The starting design was an antibody Fv, a heavy and a light variable domain, set against a largely helical surface of a DUF1904 domain-containing protein from unclassified Gammaproteobacteria.

Target sequence: MSKFIATIQQGHNADDLREHLAKGLQNIAIESFGKEAANSEVKWKVIPKSFAWTAGKPSRTSALICVVPEDLEFETRAKFMAQINDYWVGQTGANPNELLIFTLNNGY

Starting design: VH: QVQLTESGPGLVAPSQSLSITCTVSGFSLSYDGIHWVRQPPGKGLEWLVVIFPLGSTRYNSALKSRLSISKDNSKSQVFLKMNSLQTDDTAMYYCARIYYRTYWGQGTTLTVSS VL: DIELTQSPATLSVTPGDSVSLSCRASQSVDLYFHWYQQKSHESPRLLIKYIDILESGIPSRFSGSGSGTDFTLSINSVETEDFGMYFCQQGGDWRLTFGGGTKLEIK

Computed backbone of the complex, before any changes:
Amino acid sequence: MSKFIATIQQGHNADDLREHLAKGLQNIAIESFGKEAANSEVKWKVIPKSFAWTAGKPSRTSALICVVPEDLEFETRAKFMAQINDYWVGQTGANPNELLIFTLNNGY
Amino acid sequence: QVQLTESGPGLVAPSQSLSITCTVSGFSLSYDGIHWVRQPPGKGLEWLVVIFPLGSTRYNSALKSRLSISKDNSKSQVFLKMNSLQTDDTAMYYCARIYYRTYWGQGTTLTVSS
Amino acid sequence: DIELTQSPATLSVTPGDSVSLSCRASQSVDLYFHWYQQKSHESPRLLIKYIDILESGIPSRFSGSGSGTDFTLSINSVETEDFGMYFCQQGGDWRLTFGGGTKLEIK
């Protein structure tokens, strides 16, 4: 079962788009990994402003943690992350320098 | 079924302003952003601007001083304005949605001529 | 700003030929590189996304390759419906840049 954990700060544009964003993330997972990803869900964590830091200072960074199939070929993993980045930035208008994307193998 | 349809004045005199409308159906502007792209006759594509679902925008920096974009989600319409038109602004103007699947309108021709 | 330079400007071929179209970026665009087709009197259509992923409904005779600054669109055994313009596009951070295009025409 694929999962996403989206940690965003209070006031982030994504907070107003949660269910739409979750559907798009699911669609990207289905396109990348197949029909089994249709059960993907997004867990949302909203933290106060400035509770995320980058380079030793408060920042507007958000984090997406994506659980992906084991033994995923590197190029497939990288293109999945690129598609997630483009989708998130394209929907929210967020600065990509303020988005971290992690992929974890199923089983972590 | 997703559709995008551009409408505009067709012919405009130099130094005047362009106002063109993209009307969408099959999806909501509350959830998908809209781009404008133009194509001069016989030439390539030039990206102009995007408006995101919550209203933020990004502009082609070379044209930013002459462009503005807005929308009305309830009417499913996106509006592009361009000031100080010159003959080299003559082009086909397209609106497009890029989300999971890419859709383009049919385009509307603008001719800038005296 | 990133510039995309396509070559050749025009490619004249007979149906059944295999062809390659080139696009060079002025700086690295990583994975955010795409190909569009535009047939006469039609709007552009996405063919290939993220270097080499075929968009849904695109025939397998189309393929993409490349990395860094040099990218190639290949068409194996060109069909009559393939004639038209081909544009490369990059657009990280949703600021889109298109190449000047390559016209694929019948010899």

Residues are numbered sequentially along each chain. The heavy chain lay against target residues from Asn13 to Asn27 and from Gly90 to Ala94. The light chain ran along the target helix bearing Lys79, Ala82 and Asp86, also reaching Glu31 and Pro96. Every structure and binding outcome here was computed, and none was measured.

Each trial made one substitution in the baseline, the best design up to that point.

## Trial 1: light Tyr50 to lysine

Lysine went in place of light Tyr50, a CDR-L2 residue that packed against target Ala82, Gln83 and Asp86 and hydrogen-bonded to Asp86. Predicted affinity fell sharply, and the model could no longer place the antibody reliably. Lysine might pair with an aspartate, but its flexible chain probably could not replace the ring's broad contact with the helix.

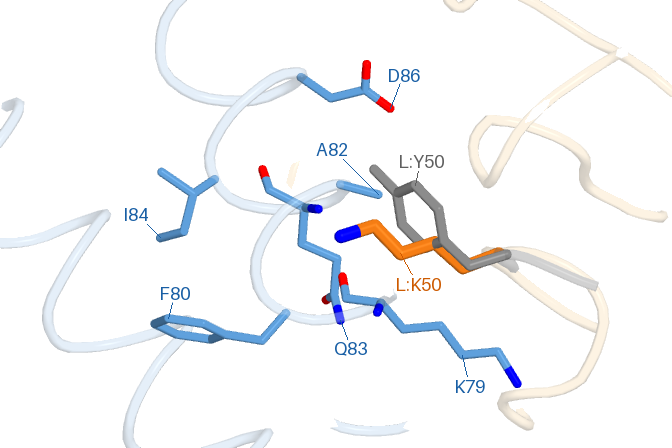
Lysine (new, orange) in place of light Tyr50 (old, gray), overlaid on the earlier pose near target Ala82, Gln83 and Asp86 (blue). These views use one predicted model apiece and draw its polar contacts as dashes; only those that persist from model to model count as bonds in the text.

## Trial 2: light Asp52 to lysine

Light Asp52, also in CDR-L2, formed a salt bridge with target Lys79. Lysine in its place was predicted to be very harmful. No dependable pose emerged, plausibly because reversing the charge turned attraction into repulsion.

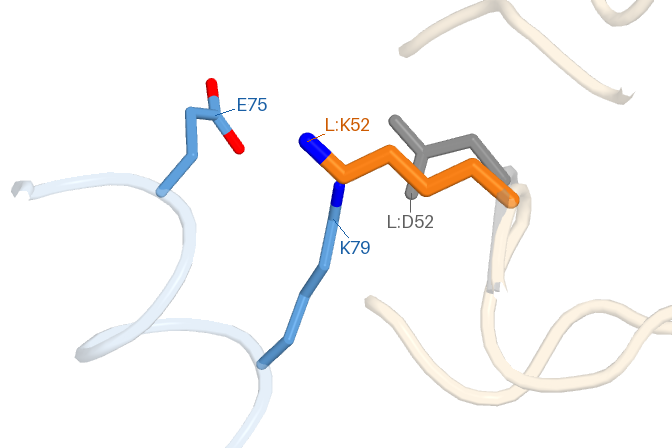
Lysine in place of light Asp52, overlaid on the earlier pose beside target Glu75 and Lys79.

## Trial 3: light Asp93 to glutamate

In CDR-L3, glutamate replaced light Asp93, which rested against target Pro96. The predicted effect was neutral, and the baseline stayed. Glutamate kept both the charge and the proline contact, suggesting that this loop edge had room for a longer side chain.

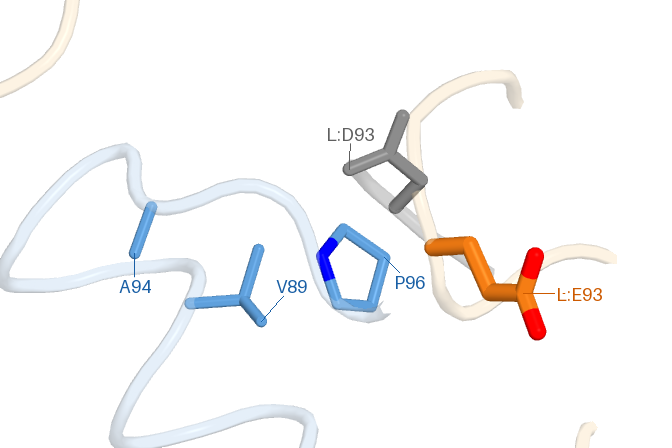
Glutamate in place of light Asp93, with target Val89, Ala94 and Pro96.

## Trial 4: light Tyr32 to tryptophan

Light Tyr32 in CDR-L1 lay against target Ala82 and Asp86 and hydrogen-bonded to Asn85. With tryptophan there, the design was less likely to bind, by the model.

The larger ring kept the packing but bonded to Asp86 instead of Asn85. Light Leu31 lost touch with target Ala82, while light Tyr50 reached target Lys79. The missing Asn85 bond and the disturbed neighbors may have outweighed the gains.

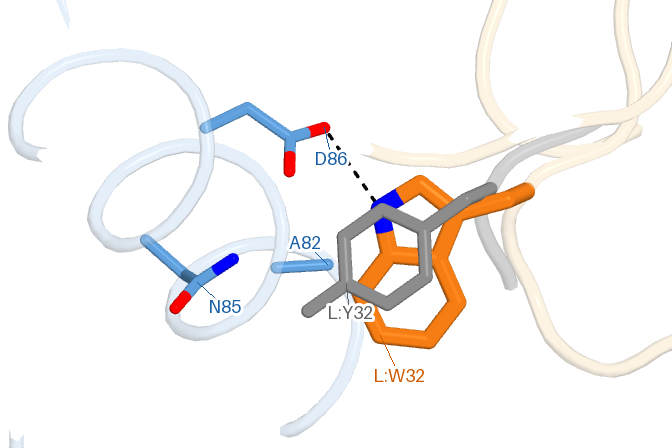
Tryptophan in place of light Tyr32, with target Ala82, Asn85 and Asp86.

## Trial 5: heavy Tyr31 to leucine

Leucine took the place of heavy Tyr31, which packed from CDR-H1 against target Leu17 and His20 and made a backbone hydrogen bond to His20. Predicted affinity rose, and this variant became the baseline.

Leucine kept both interactions with His20 but gave up Leu17, so its own contacts do not explain the gain. Perhaps the smaller side chain let the heavy chain settle more closely. In the new baseline, heavy Asp32 also bonded to target His20, and heavy Tyr100 touched more of the target.

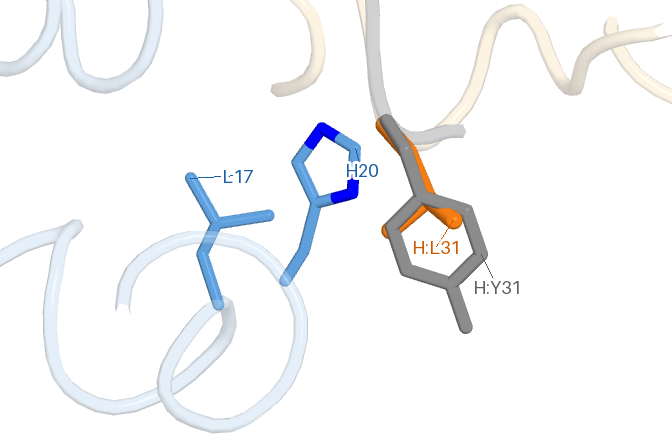
Leucine in place of heavy Tyr31, with target Leu17 and His20.

## Trial 6: heavy Phe52 to glutamine

Heavy Phe52 in CDR-H2 covered target Gly90 and Gly93. Putting glutamine there had a negative predicted effect. Of those glycines it reached only Gly90, and heavy Asp32 lost its bond to target His20. Glycines leave backbone exposed, a surface that a flat ring probably covers better than a flexible polar chain.

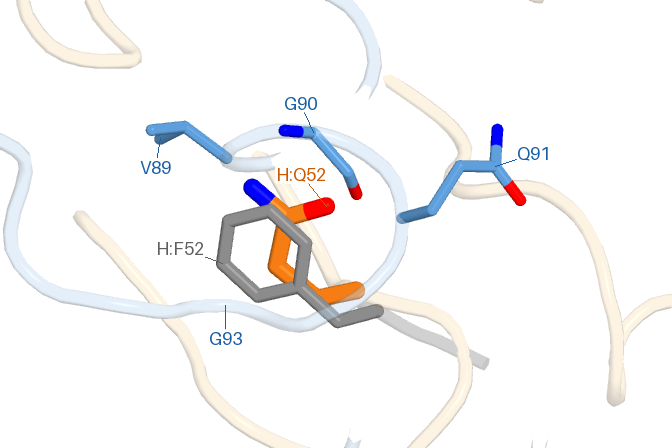
Glutamine in place of heavy Phe52, with target Gly90, Gln91 and Gly93.

## Trial 7: heavy Pro53 to arginine

Arginine replaced heavy Pro53, the CDR-H2 residue tucked against target Gln91. The design became far less likely to bind, by the model, which found no convincing arrangement for the complex. A long, charged side chain may have crowded the site, or the loop may have depended on proline's rigidity.

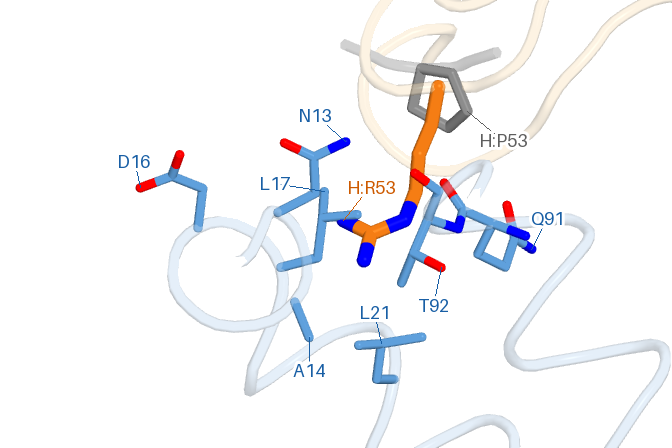
Arginine in place of heavy Pro53, overlaid on the earlier pose near target Asn13, Leu17 and Gln91.

## Trial 8: heavy Asp32 to serine

Heavy Asp32 in CDR-H1 hydrogen-bonded to target His20 and Gln91. With serine in its place, predicted affinity dropped steeply. Serine only grazed Gln91, and the antibody shifted on the target. Shorter and uncharged, it apparently could not link the target's helices as the carboxylate had.

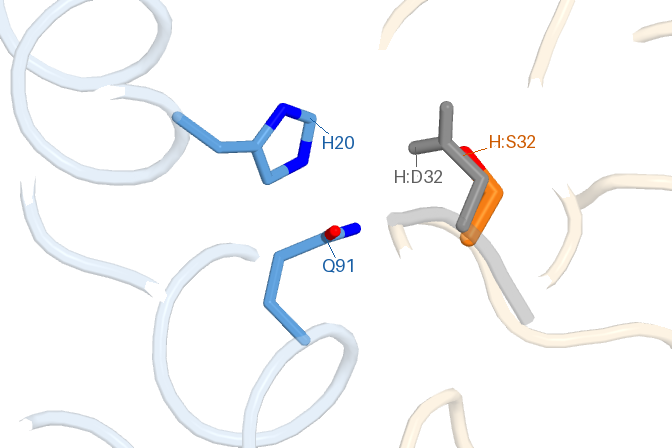
Serine in place of heavy Asp32, with target His20 and Gln91.

## Trial 9: heavy Pro53 to isoleucine

This trial put isoleucine in place of heavy Pro53, against target Gln91. The predicted effect was strongly negative, with the pose again left uncertain. Because a nonpolar replacement failed as arginine had, charge alone was an unlikely explanation. Proline's compactness or its constraint on the backbone would account for both results.

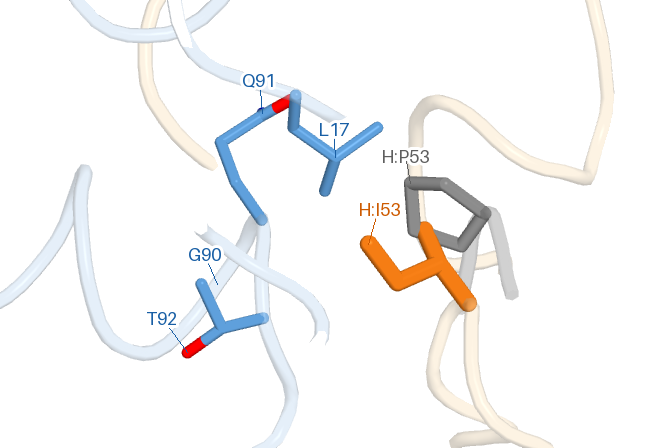
Isoleucine in place of heavy Pro53, with target Leu17, Gly90 and Gln91.

## Trial 10: light Tyr50 to glutamine

Glutamine replaced light Tyr50, which lay across target Ala82, Gln83 and Asp86 and bonded to the last. This was predicted to be severely harmful, leaving no trustworthy pose. Glutamine and lysine can both donate hydrogen bonds, so their shared failure suggests that the aromatic ring mattered.

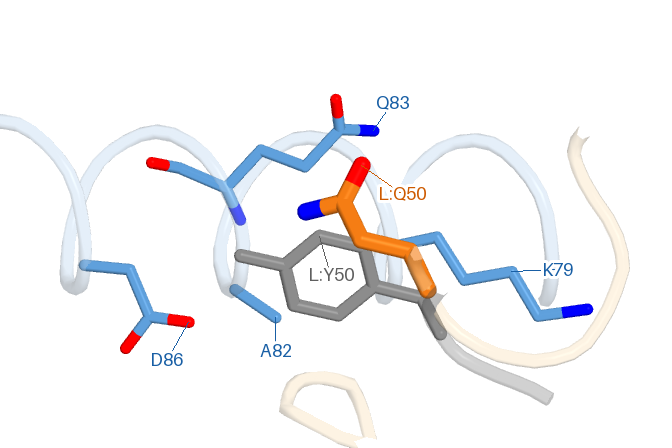
Glutamine in place of light Tyr50, overlaid on the earlier pose near target Ala82, Gln83 and Asp86.

## Trial 11: light Ile53 to proline

Light Ile53 in CDR-L2 leaned on target Lys79. When proline took its place, predicted affinity fell.

Proline still touched Lys79, and light Tyr50 now did too. Across the interface, heavy Leu31 gained a backbone bond to target Gln91, while heavy Asp32 lost its bond to target His20. Proline may have bent the loop and nudged the whole antibody, though the contacts leave the cause unclear.

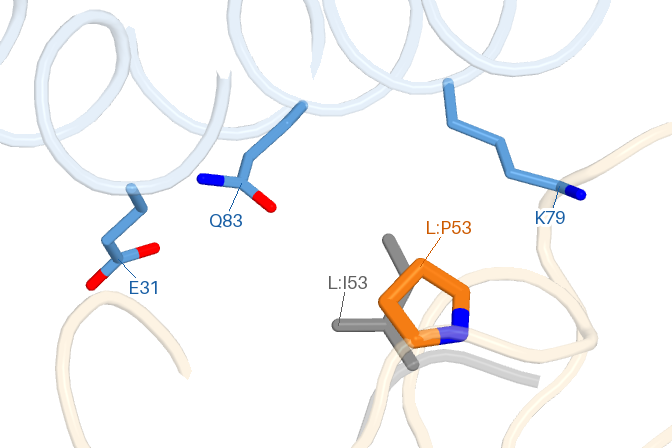
Proline in place of light Ile53, with target Glu31, Lys79 and Gln83.

## Trial 12: heavy Tyr100 to glutamate

In CDR-H3, glutamate went in place of heavy Tyr100, which nestled among target Asn27, Ile28, Glu31 and Tyr87. The model judged binding much less likely and could not settle on a pose. The substitution probably cost substantial packing while bringing a negative charge close to Glu31.

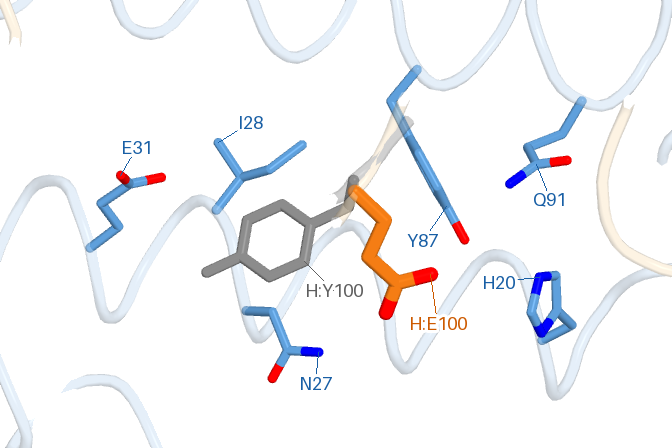
Glutamate in place of heavy Tyr100, overlaid on the earlier pose near target Asn27, Ile28, Glu31 and Tyr87.

## Trial 13: light Tyr32 to leucine

Leucine replaced light Tyr32, which packed against target Ala82 and Asp86 and bonded to Asn85. The substitution was predicted to be harmful. Leucine merely brushed Ala82 and Asp86 and, like tryptophan, made no bond to Asn85. Tyrosine seemed to offer the best combination of reach and polarity.

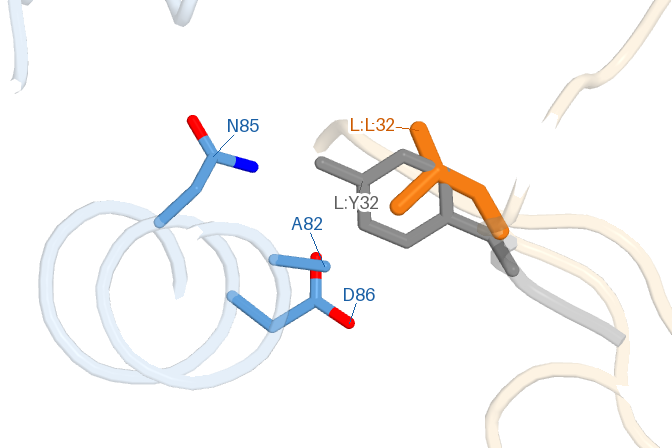
Leucine in place of light Tyr32, with target Ala82, Asn85 and Asp86.

## Trial 14: heavy Arg58 to tyrosine

Heavy Arg58 in CDR-H2 hydrogen-bonded to the backbone of target Gly93 and Ala94. Tyrosine in its place was predicted to be harmless but no improvement, so it was not kept. It made no lasting target contact, but light Trp94 gained packing against target Ala94, Asn95 and Pro96, which may have offset the lost bonds.

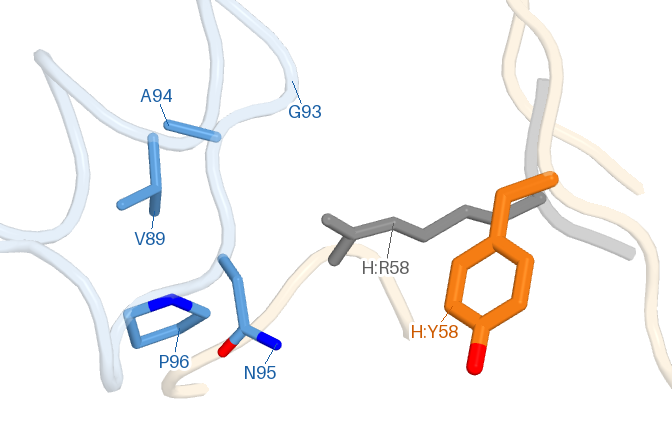
Tyrosine in place of heavy Arg58, with target Gly93, Ala94, Asn95 and Pro96.

## Trial 15: light Phe33 to leucine

Leucine went in place of light Phe33, a CDR-L1 residue with no persistent target contact. The predicted effect was positive, and the substitution was carried forward.

Leucine also stayed clear of the target, but contacts appeared elsewhere. Heavy Pro53 met target Leu17, light Tyr50 reached target Lys79, and the backbone of light Gly92 bonded to target Asp86. The benefit was presumably indirect, perhaps through repacking beneath the binding loops.

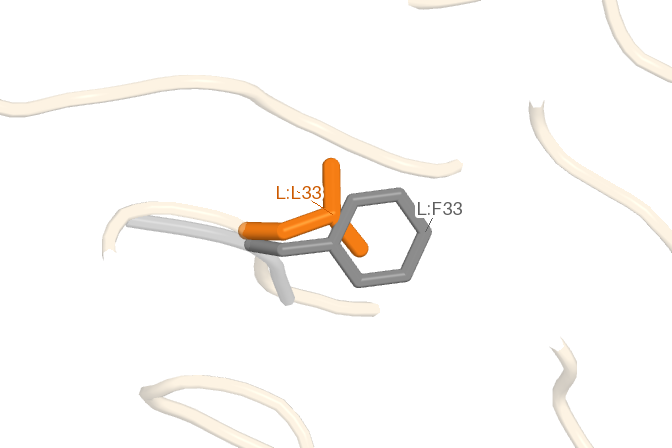
Leucine in place of light Phe33, with no target residue near enough to show.

## The resulting design

The best design carried leucine in place of both heavy Tyr31 and light Phe33. Its interface was modelled with confidence, and its predicted affinity was far above that of the start.

Final design: VH: QVQLTESGPGLVAPSQSLSITCTVSGFSLSLDGIHWVRQPPGKGLEWLVVIFPLGSTRYNSALKSRLSISKDNSKSQVFLKMNSLQTDDTAMYYCARIYYRTYWGQGTTLTVSS VL: DIELTQSPATLSVTPGDSVSLSCRASQSVDLYLHWYQQKSHESPRLLIKYIDILESGIPSRFSGSGSGTDFTLSINSVETEDFGMYFCQQGGDWRLTFGGGTKLEIK

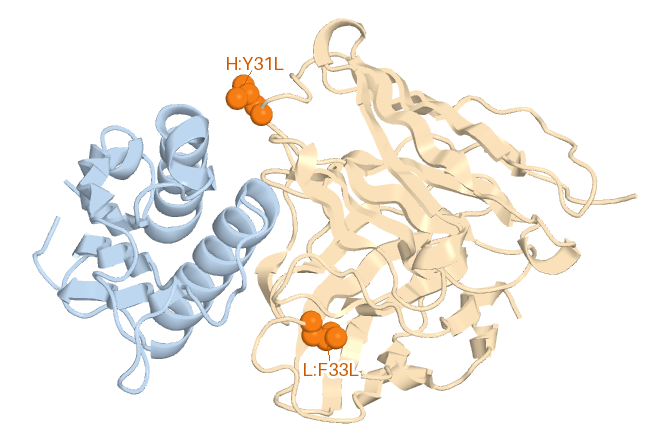
The final complex, with the target pale blue, the binder pale orange and the substituted side chains as orange spheres.

## What this target wants

The predictions favor aromatic rings at light Tyr50 and Tyr32 against the target's Ala82 to Asp86 stretch, at heavy Tyr100 beside target Ile28 and Glu31, and at heavy Phe52 over target Gly90 and Gly93. They favor an acid at heavy 32 for target His20 and Gln91, another at light 52 for target Lys79, and compact proline at heavy 53.

Leucine was preferred to the original rings at heavy 31 and light 33, while light 93 and heavy 58 each tolerated the replacement tried. The predictions argue against trading the key rings for flexible polar chains, facing target Lys79 or Glu31 with a like charge in these substitutions, shortening heavy Asp32, resizing light Tyr32, or putting proline at light 53.